The target is an AMP-binding enzyme C-terminal domain-containing protein from Physalacriaceae.

Target sequence: MNTFDPDRAKLSEEVETIIYTHPGQYVREVVVAGVSAGTSRNRHEKLLRAWIVLSKAGEKAGDPAVVDALRRWTERNLVKSKWLHGGIEVVGEFPESSNGKTLRRVLVDDYERRVGVFLKGKL

Starting minibinder sequence: NIDEFFANLSLPQLLRVVRSFRRALRRVRREARRNPRRRRYYRRLTRRLGRRFIRLLRIFRRRILRRRHQ

Modelled complex:
């Protein structure tokens, strides 16, 4: 657990850069952020998750192929603590403030709400 | 870190990443012009990519030179 780590933003930016520059050029925009695992036991532990907006090349390749390619690329070449254990999601656009700032918390909150609803409904 | 990531690539993979960075920098600049409301995002991305590209080129040159001395 790393609630006091000043390098959390740097970690996200490093992983974003690796994803953005995959030789296939699949990604137009990317956000990487930590998400909760979806259980109360692990609420303070975060998993890295990526949200991507596809480039034209990514659209041509298709969501499943892009997600698999990006997962394999990052896992082949990064230590396990930097892997995207929280998954990769394709979105149409990122939420933004009126001045164009990407609202990372909206992405995280939306994902965590969906996971919470899914777990409740599964029973 | 990202330098370790580049250092672990094969030479053909590293070359593809160099080309991809160059294309990505061109793309980011174009998207910044087309999307003024997203300009802050693309400006920050451009700076990050630019710094990493310079480091990537240094890693690439070092790999090429070391290979010649083997």
């Amino acid at each position: 657990m790393n609630t006091f780590d000043p390098d959390r933003a740097k970690l996200s930016e490093e992983v974003e850069t690796i994803i953005y520059t995959h030789p296939g050029q699949y990604v137009r925009e990317v956000v990487v952020a930590g998400v909760s695992a979806g259980t109360s036991r692990n609420r303070h532990e975060k998993l890295l998750r990526a949200w991507i907006v596809l480039s034209k090349a990514g659209e041509k390749a298709g969501d499943p192929a892009v997600v698999d390619a990006l997962r394999r690329w990052t896992e082949r070449n990064l230590v396990k603590s930097k892997w995207l254990h929280g998954g990769i999601e394709v979105v149409g656009e990122f939420p933004e403030s009126s001045n164009g700032k990407t609202l990372r918390r909206v992405l995280v909150d939306d994902y965590e709400r969906r996971v919470g609803v899914f777990l409740k409904g599964k029973l | 870190n990202i330098d370790e990531f580049f250092a672990n690539l094969s030479l053909p993979q590293l070359l593809r990443v160099v080309r991809s960075f160059r294309r990505a920098l061109r793309r980011v600049r174009r998207e910044a012009r087309r999307n003024p409301r997203r300009r802050r995002y693309y400006r920050r991305l451009t700076r990050r990519l630019g710094r990493r590209f310079i480091r990537l080129l240094r890693i690439f040159r070092r790999r090429i030179l070391r290979r010649r001395h083997q």

None of these binders has been made or tested, so all structures and binding effects are computed predictions.

What happens when the starting binder, our first reference, has isoleucine in place of Phe5 and aspartate in place of Arg38?

Prediction: Binding is weaker. In the reference, Phe5 rests against target Ile18 and Asn77, while Arg38, in a binder loop, forms salt bridges with target Glu29 and Glu96 and a hydrogen bond to Thr102. The variant cannot be placed reliably. Those glutamates would plausibly repel aspartate, though either substitution may contribute.

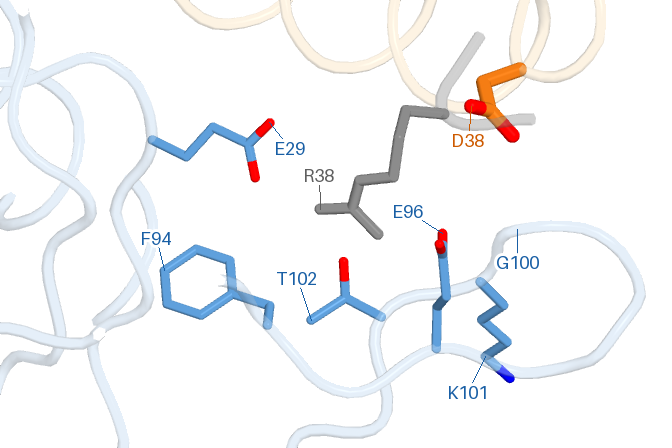
Aspartate (orange) in place of Arg38 (gray), overlaid on the reference pose, with target residues including Glu29, Glu96 and Thr102 in blue. Dashes in these pictures mark polar contacts in a single prediction; the discussion ignores those that don't recur across predictions.

How does the binder fare with glutamate in place of Val17 and methionine in place of Leu45?

Prediction: Computed affinity decreases. Val17, in the binder's second helix, only grazes target Trp73, whereas Leu45, in the third, lies against target Tyr20. Methionine may fit that ring less well, or the new charge may be unwelcome, but there is no dependable model of the complex to tell us.

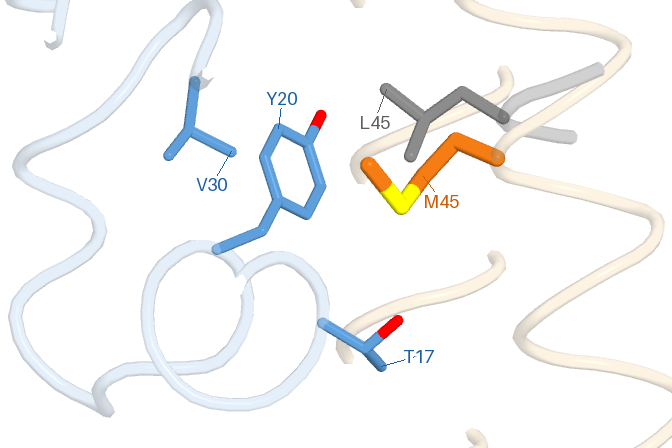
Methionine in place of Leu45, with target Thr17, Tyr20 and Val30.

What about proline in place of Phe21 and histidine in place of Arg38?

Prediction: The variant is expected to bind more weakly. Its position on the target is uncertain. Phe21 normally covers target Thr17 and Thr21, and proline both removes the aromatic ring and tends to disrupt helices. Histidine, shorter than arginine and mostly neutral, is probably a poor partner for the target's glutamates.

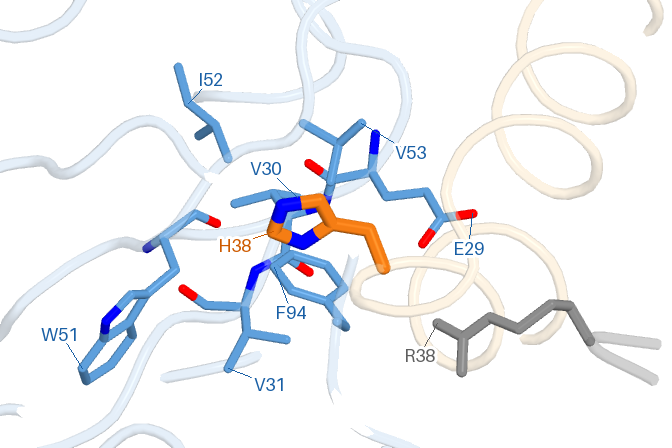
Histidine in place of Arg38, overlaid on the reference pose near target Glu29, Val30 and Phe94.

What follows from histidine in place of both Arg27 and Arg52?

Prediction: Modelled affinity increases greatly, and this variant becomes the reference. His27 gives up arginine's hydrogen bonds to target Tyr20 and Gln25, yet still nestles against both and bonds to the backbone of target Val27. His52 touches target Thr17 as arginine did.

Elsewhere, binder Arg23 takes over from Ser20 in making a backbone hydrogen bond to target Gln25. Binder Ala24 and Asn35 gain contact with target Thr21 and Arg28, respectively, while binder Ile2 and Phe5 lose target Thr17 and Ile18. Compact side chains may let the second helix settle better, but neither histidine can be credited alone.

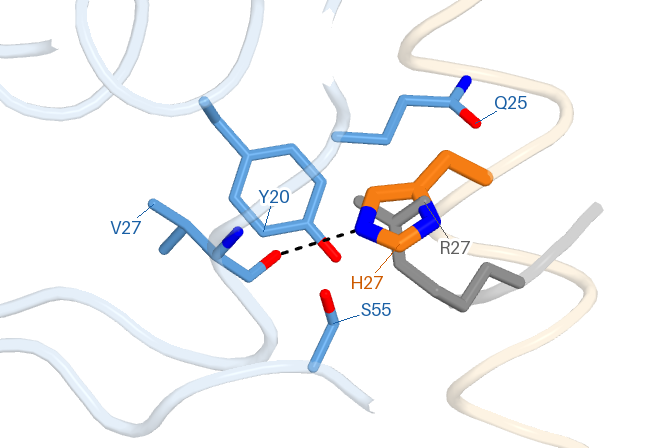
Histidine in place of Arg27, with target Tyr20, Gln25 and Val27.

What is the effect of phenylalanine in place of Tyr41 and arginine in place of Leu45?

Prediction: Binding is much weaker. In the reference, Tyr41 lies along target Glu29 and hydrogen-bonds to the backbone of target Val30. Phenylalanine lacks tyrosine's hydroxyl, and arginine brings a charge where leucine offered target Tyr20 a nonpolar surface. Either could matter, as no trustworthy bound arrangement emerges.

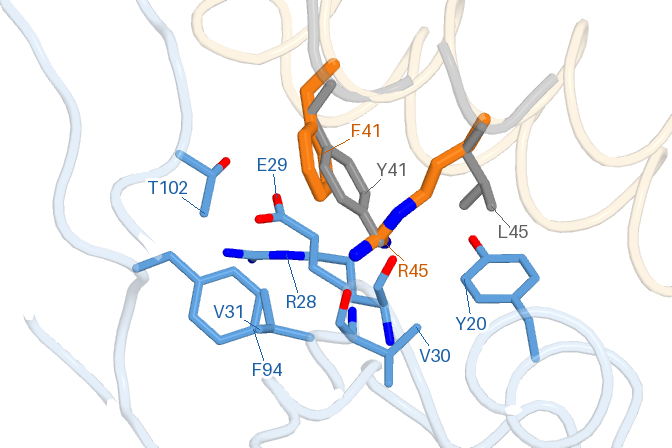
Phenylalanine in place of Tyr41 and arginine in place of Leu45, overlaid on the reference pose with target Tyr20, Glu29 and Val30.

Does anything change with methionine in place of Glu31 and glutamine in place of Arg38?

Prediction: There is a large decrease in predicted affinity. Binder Glu31 ordinarily sits against target Arg28, and binder Arg38 pairs with target Glu29 and Glu96. The variant's placement is unresolved, but both substitutions neutralize a residue facing an opposite charge, which is a likely cost.

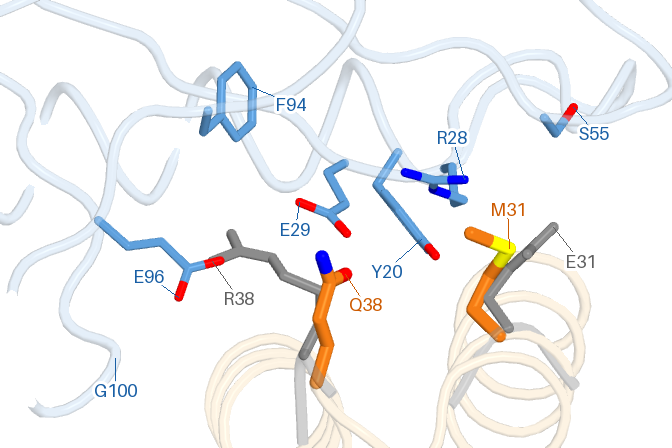
Methionine in place of Glu31 and glutamine in place of Arg38, overlaid on the reference pose with target Arg28, Glu29 and Glu96.

How does the binder respond to leucine in place of Ile2 and alanine in place of Val17?

Prediction: Computed binding is stronger, and both substitutions pass into the new reference. Ile2 touches target Glu14 and makes a backbone hydrogen bond to it. Leu2 loses that bond but spreads across target Glu14, Thr17 and Ile18. Binder Arg44 also gains a salt bridge to target Glu13, while binder His52 leaves target Thr17. Leucine's broader packing is a plausible cause, although Ala17, with no lasting target contact, could help indirectly.

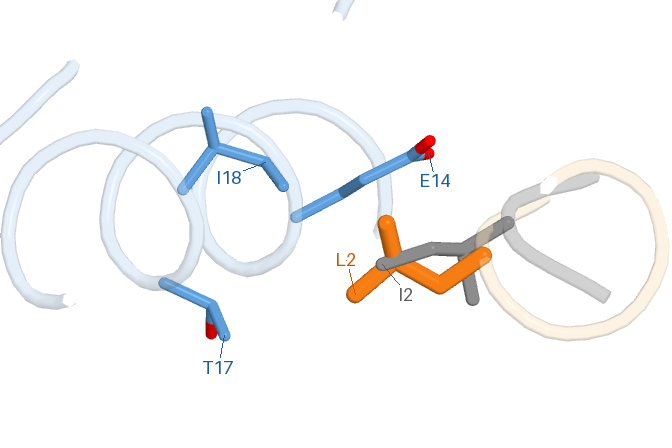
Leucine in place of Ile2, with target Glu14, Thr17 and Ile18.

What do asparagine in place of Arg38 and valine in place of Ile59 do?

Prediction: Affinity decreases sharply in the model. Asn38 can hydrogen-bond to target Glu29, but arginine's salt bridges and its bond to target Thr102 are gone. Binder Arg40 also loses a hydrogen bond to target Asn99, and a new salt bridge from binder Arg51 to target Glu13 does not compensate. Binder position 59 is off the interface, so the loop substitution is the likelier cause.

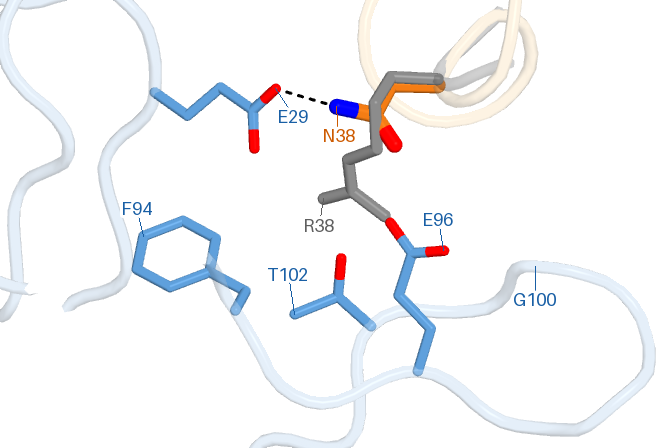
Asparagine in place of Arg38, with target Glu29, Glu96 and Thr102.

What if the binder carries methionine in place of Val28 and glutamine in place of Glu31?

Prediction: Far weaker binding is expected. Val28 contacts target Tyr20 and Glu31 contacts target Arg28, but the variant sits differently and neither replacement holds on to the target. A longer side chain at 28 or the lost charge at 31 may unsettle the original fit.

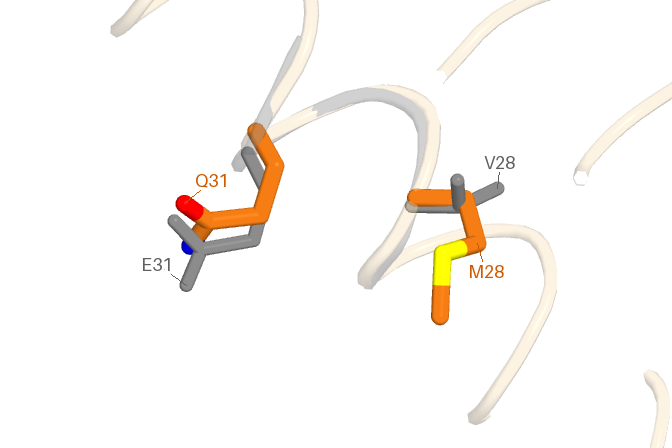
Methionine in place of Val28 and glutamine in place of Glu31, with the reference laid onto the variant's pose.

Where do tryptophan in place of Arg40 and arginine in place of Tyr42 lead?

Prediction: Modelled affinity decreases steeply. Arg40 hydrogen-bonds to target Asn99, including its backbone, and leans on target Lys101, whereas tryptophan finds no stable partner. Tyr42 touches and hydrogen-bonds to target Glu29, but Arg42 ends up near target Arg28. Lost bonds and repulsion between like charges probably both contribute.

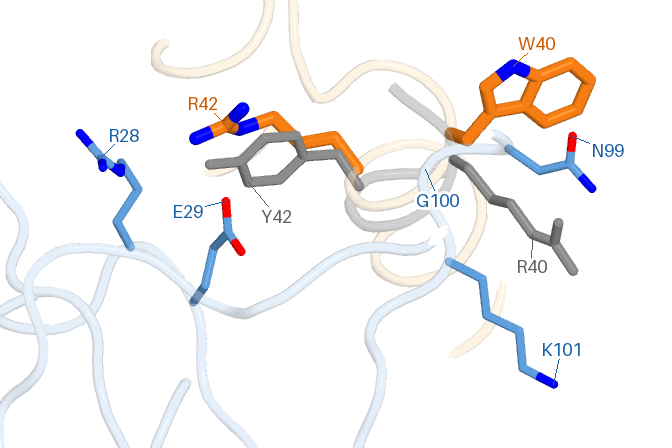
Tryptophan in place of Arg40 and arginine in place of Tyr42, with target Arg28, Glu29, Asn99 and Lys101.

How does a variant with glutamine in place of Arg19 and arginine in place of Leu65 compare?

Prediction: Binding is essentially unchanged, and the reference stays. Neither position consistently touches the target before or after, which may explain the tolerance. The salt bridge from binder Arg44 to target Glu13 disappears, suggesting that it is dispensable.

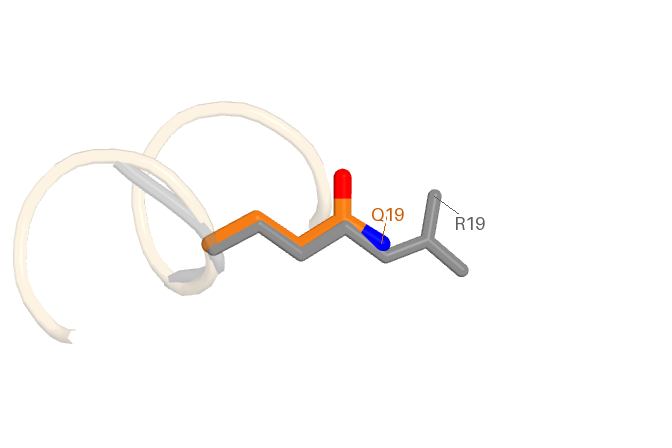
Glutamine in place of the binder's Arg19.

What comes of methionine in place of Tyr42 and glutamine in place of Arg48?

Prediction: The computed binding becomes much weaker. Tyr42's hydrogen bond to target Glu29 is lost, as are Arg48's salt bridges to target Glu13 and Glu16. The binder shifts to another arrangement in which neither new residue engages the target, perhaps because it has lost anchors on separate acidic patches.

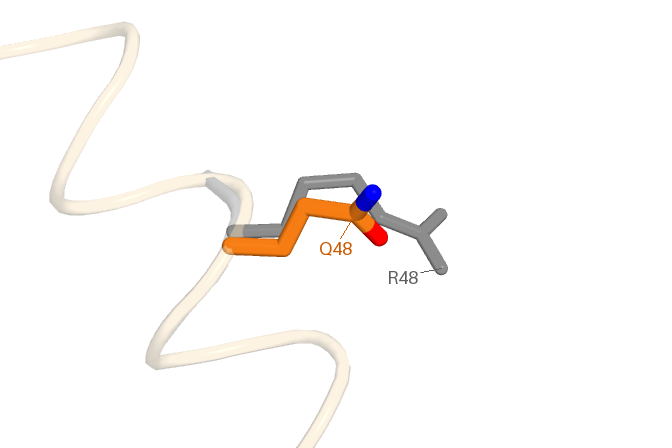
Glutamine in place of Arg48, with the reference laid onto the variant's pose.

And with methionine in place of Arg38 and phenylalanine in place of Tyr42?

Prediction: Expected affinity decreases greatly. The binder docks differently, and neither replacement keeps a regular contact. These side chains retain roughly the original bulk but lack the charge and hydroxyl that engage target Glu29, so shape alone seems insufficient here.

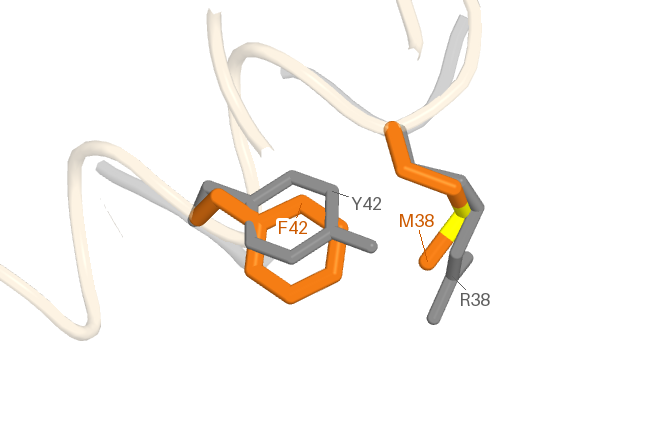
Methionine in place of Arg38 and phenylalanine in place of Tyr42, with the reference laid onto the variant's pose.

What results from tyrosine in place of Glu31 and phenylalanine in place of Arg40?

Prediction: This variant's modelled binding is far weaker. Aromatic rings replace the acid beside target Arg28 and the hydrogen-bond donor that reaches target Asn99. They may suit these polar sites poorly, but the complex is too uncertain to reveal new contacts.

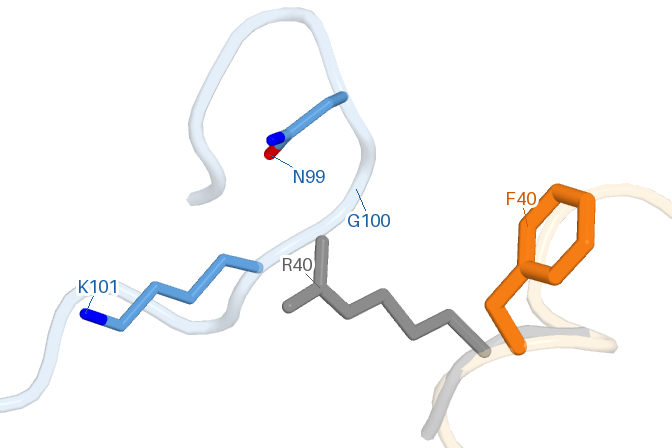
Phenylalanine in place of Arg40, overlaid on the reference pose with target Asn99, Gly100 and Lys101.

How do isoleucine in place of Leu2 and glycine in place of Tyr42 play out?

Prediction: They bring a large decrease in computed affinity. Ile2 returns to contacting only target Glu14, and Gly42 has no side chain to offer target Glu29. The loss is larger than the earlier gain that accompanied Leu2, which suggests that removing the tyrosine matters, possibly also because glycine loosens the helix.

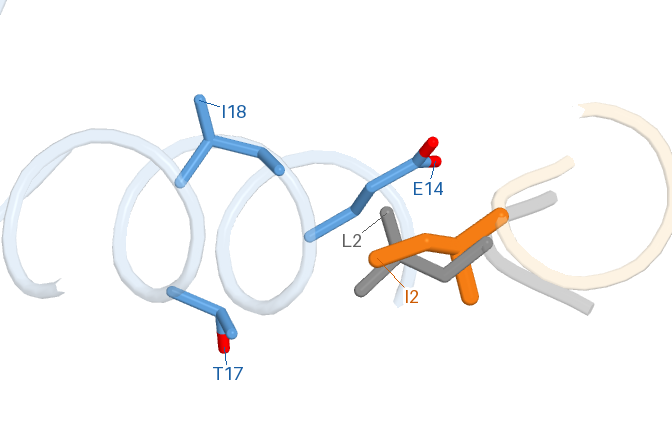
Isoleucine in place of Leu2, with target Glu14, Thr17 and Ile18.

What happens with glutamine in place of Phe21 and glycine in place of Ala24?

Prediction: Binding comes out much weaker in the model. Phe21 covers target Thr17 and Thr21, and Ala24 also meets Thr21, but their replacements only brush the target helix. Binder Leu2, Arg23 and Asn35 lose contacts too. Although others form, they apparently cannot replace this close nonpolar fit.

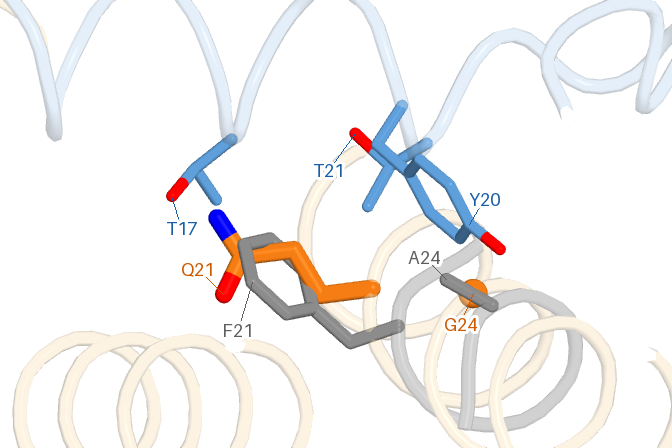
Glutamine in place of Phe21 and glycine in place of Ala24, with target Thr17, Tyr20 and Thr21.

What about tyrosine in place of Val28 and serine in place of Leu49?

Prediction: Computed affinity decreases markedly. Both original residues press against target Tyr20. In the variant the binder is repositioned, with Tyr28 against target Ile18 and Ser49 out of regular contact. Tyrosine may be too large for the original site, and serine too small and polar.

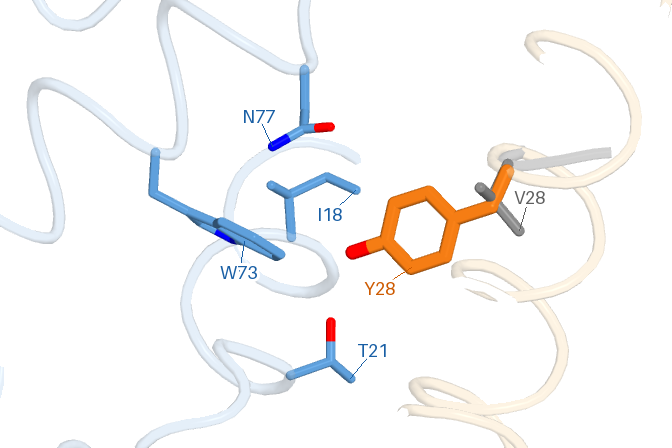
Tyrosine in place of Val28, with the reference laid onto the variant's pose near target Ile18, Thr21, Trp73 and Asn77.

How does the binder fare with aspartate in place of Glu31 and methionine in place of Arg37?

Prediction: Much weaker binding is computed. Asp31 still meets target Arg28, and Met37 skims target Glu96 where Arg37 had no consistent partner, so the local contacts do not explain the result. Farther away, binder Arg23, Ala24 and His27 lose interactions with target Gln25, Thr21 and Tyr20, respectively, which may reflect a less snug second helix.

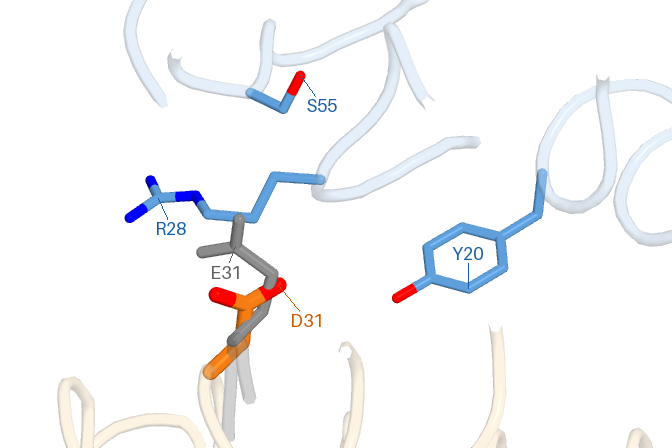
Aspartate in place of Glu31, with target Tyr20, Arg28 and Ser55.

The best design overall has leucine in place of Ile2, alanine in place of Val17, and histidine in place of both Arg27 and Arg52. Its predicted binding is far stronger than the starting binder's, and its interface is modelled with confidence.

Final sequence: NLDEFFANLSLPQLLRAVRSFRRALRHVRREARRNPRRRRYYRRLTRRLGRHFIRLLRIFRRRILRRRHQ

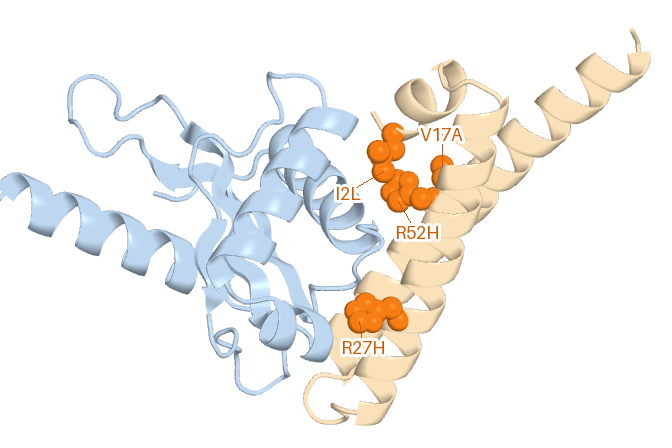
The final complex, with the target in pale blue, the binder in pale orange and the substituted side chains as orange spheres.

Because the substitutions come in pairs, each position's role is an inference. Along the target helix bearing Thr17, Ile18, Tyr20 and Thr21, the predictions favor closely fitting nonpolar side chains: binder Leu2, Phe21 and Ala24, with Val28, Leu45 and Leu49 gathered around the target's tyrosine. They also favor the histidine pair at binder positions 27 and 52 over the arginines, with His27 remaining against target Tyr20 and Gln25.

Around that patch, the predictions favor matching charges and hydrogen bonds. The most consistent case is binder Arg38, facing target Glu29 and Glu96, since every variant that replaces it has weaker predicted binding. Binder Tyr41 and Tyr42 supply hydrogen bonds to the target strand at Val30 and Glu29. Arginine appears to suit binder position 40, by target Asn99, and position 48, by target Glu13 and Glu16, while glutamate suits position 31, beside target Arg28.

The predictions argue against neutralizing these charges, removing the tyrosine hydroxyls, putting a positive charge near target Arg28, enlarging binder Val28, or introducing polar residues, proline or glycine at the nonpolar contact positions.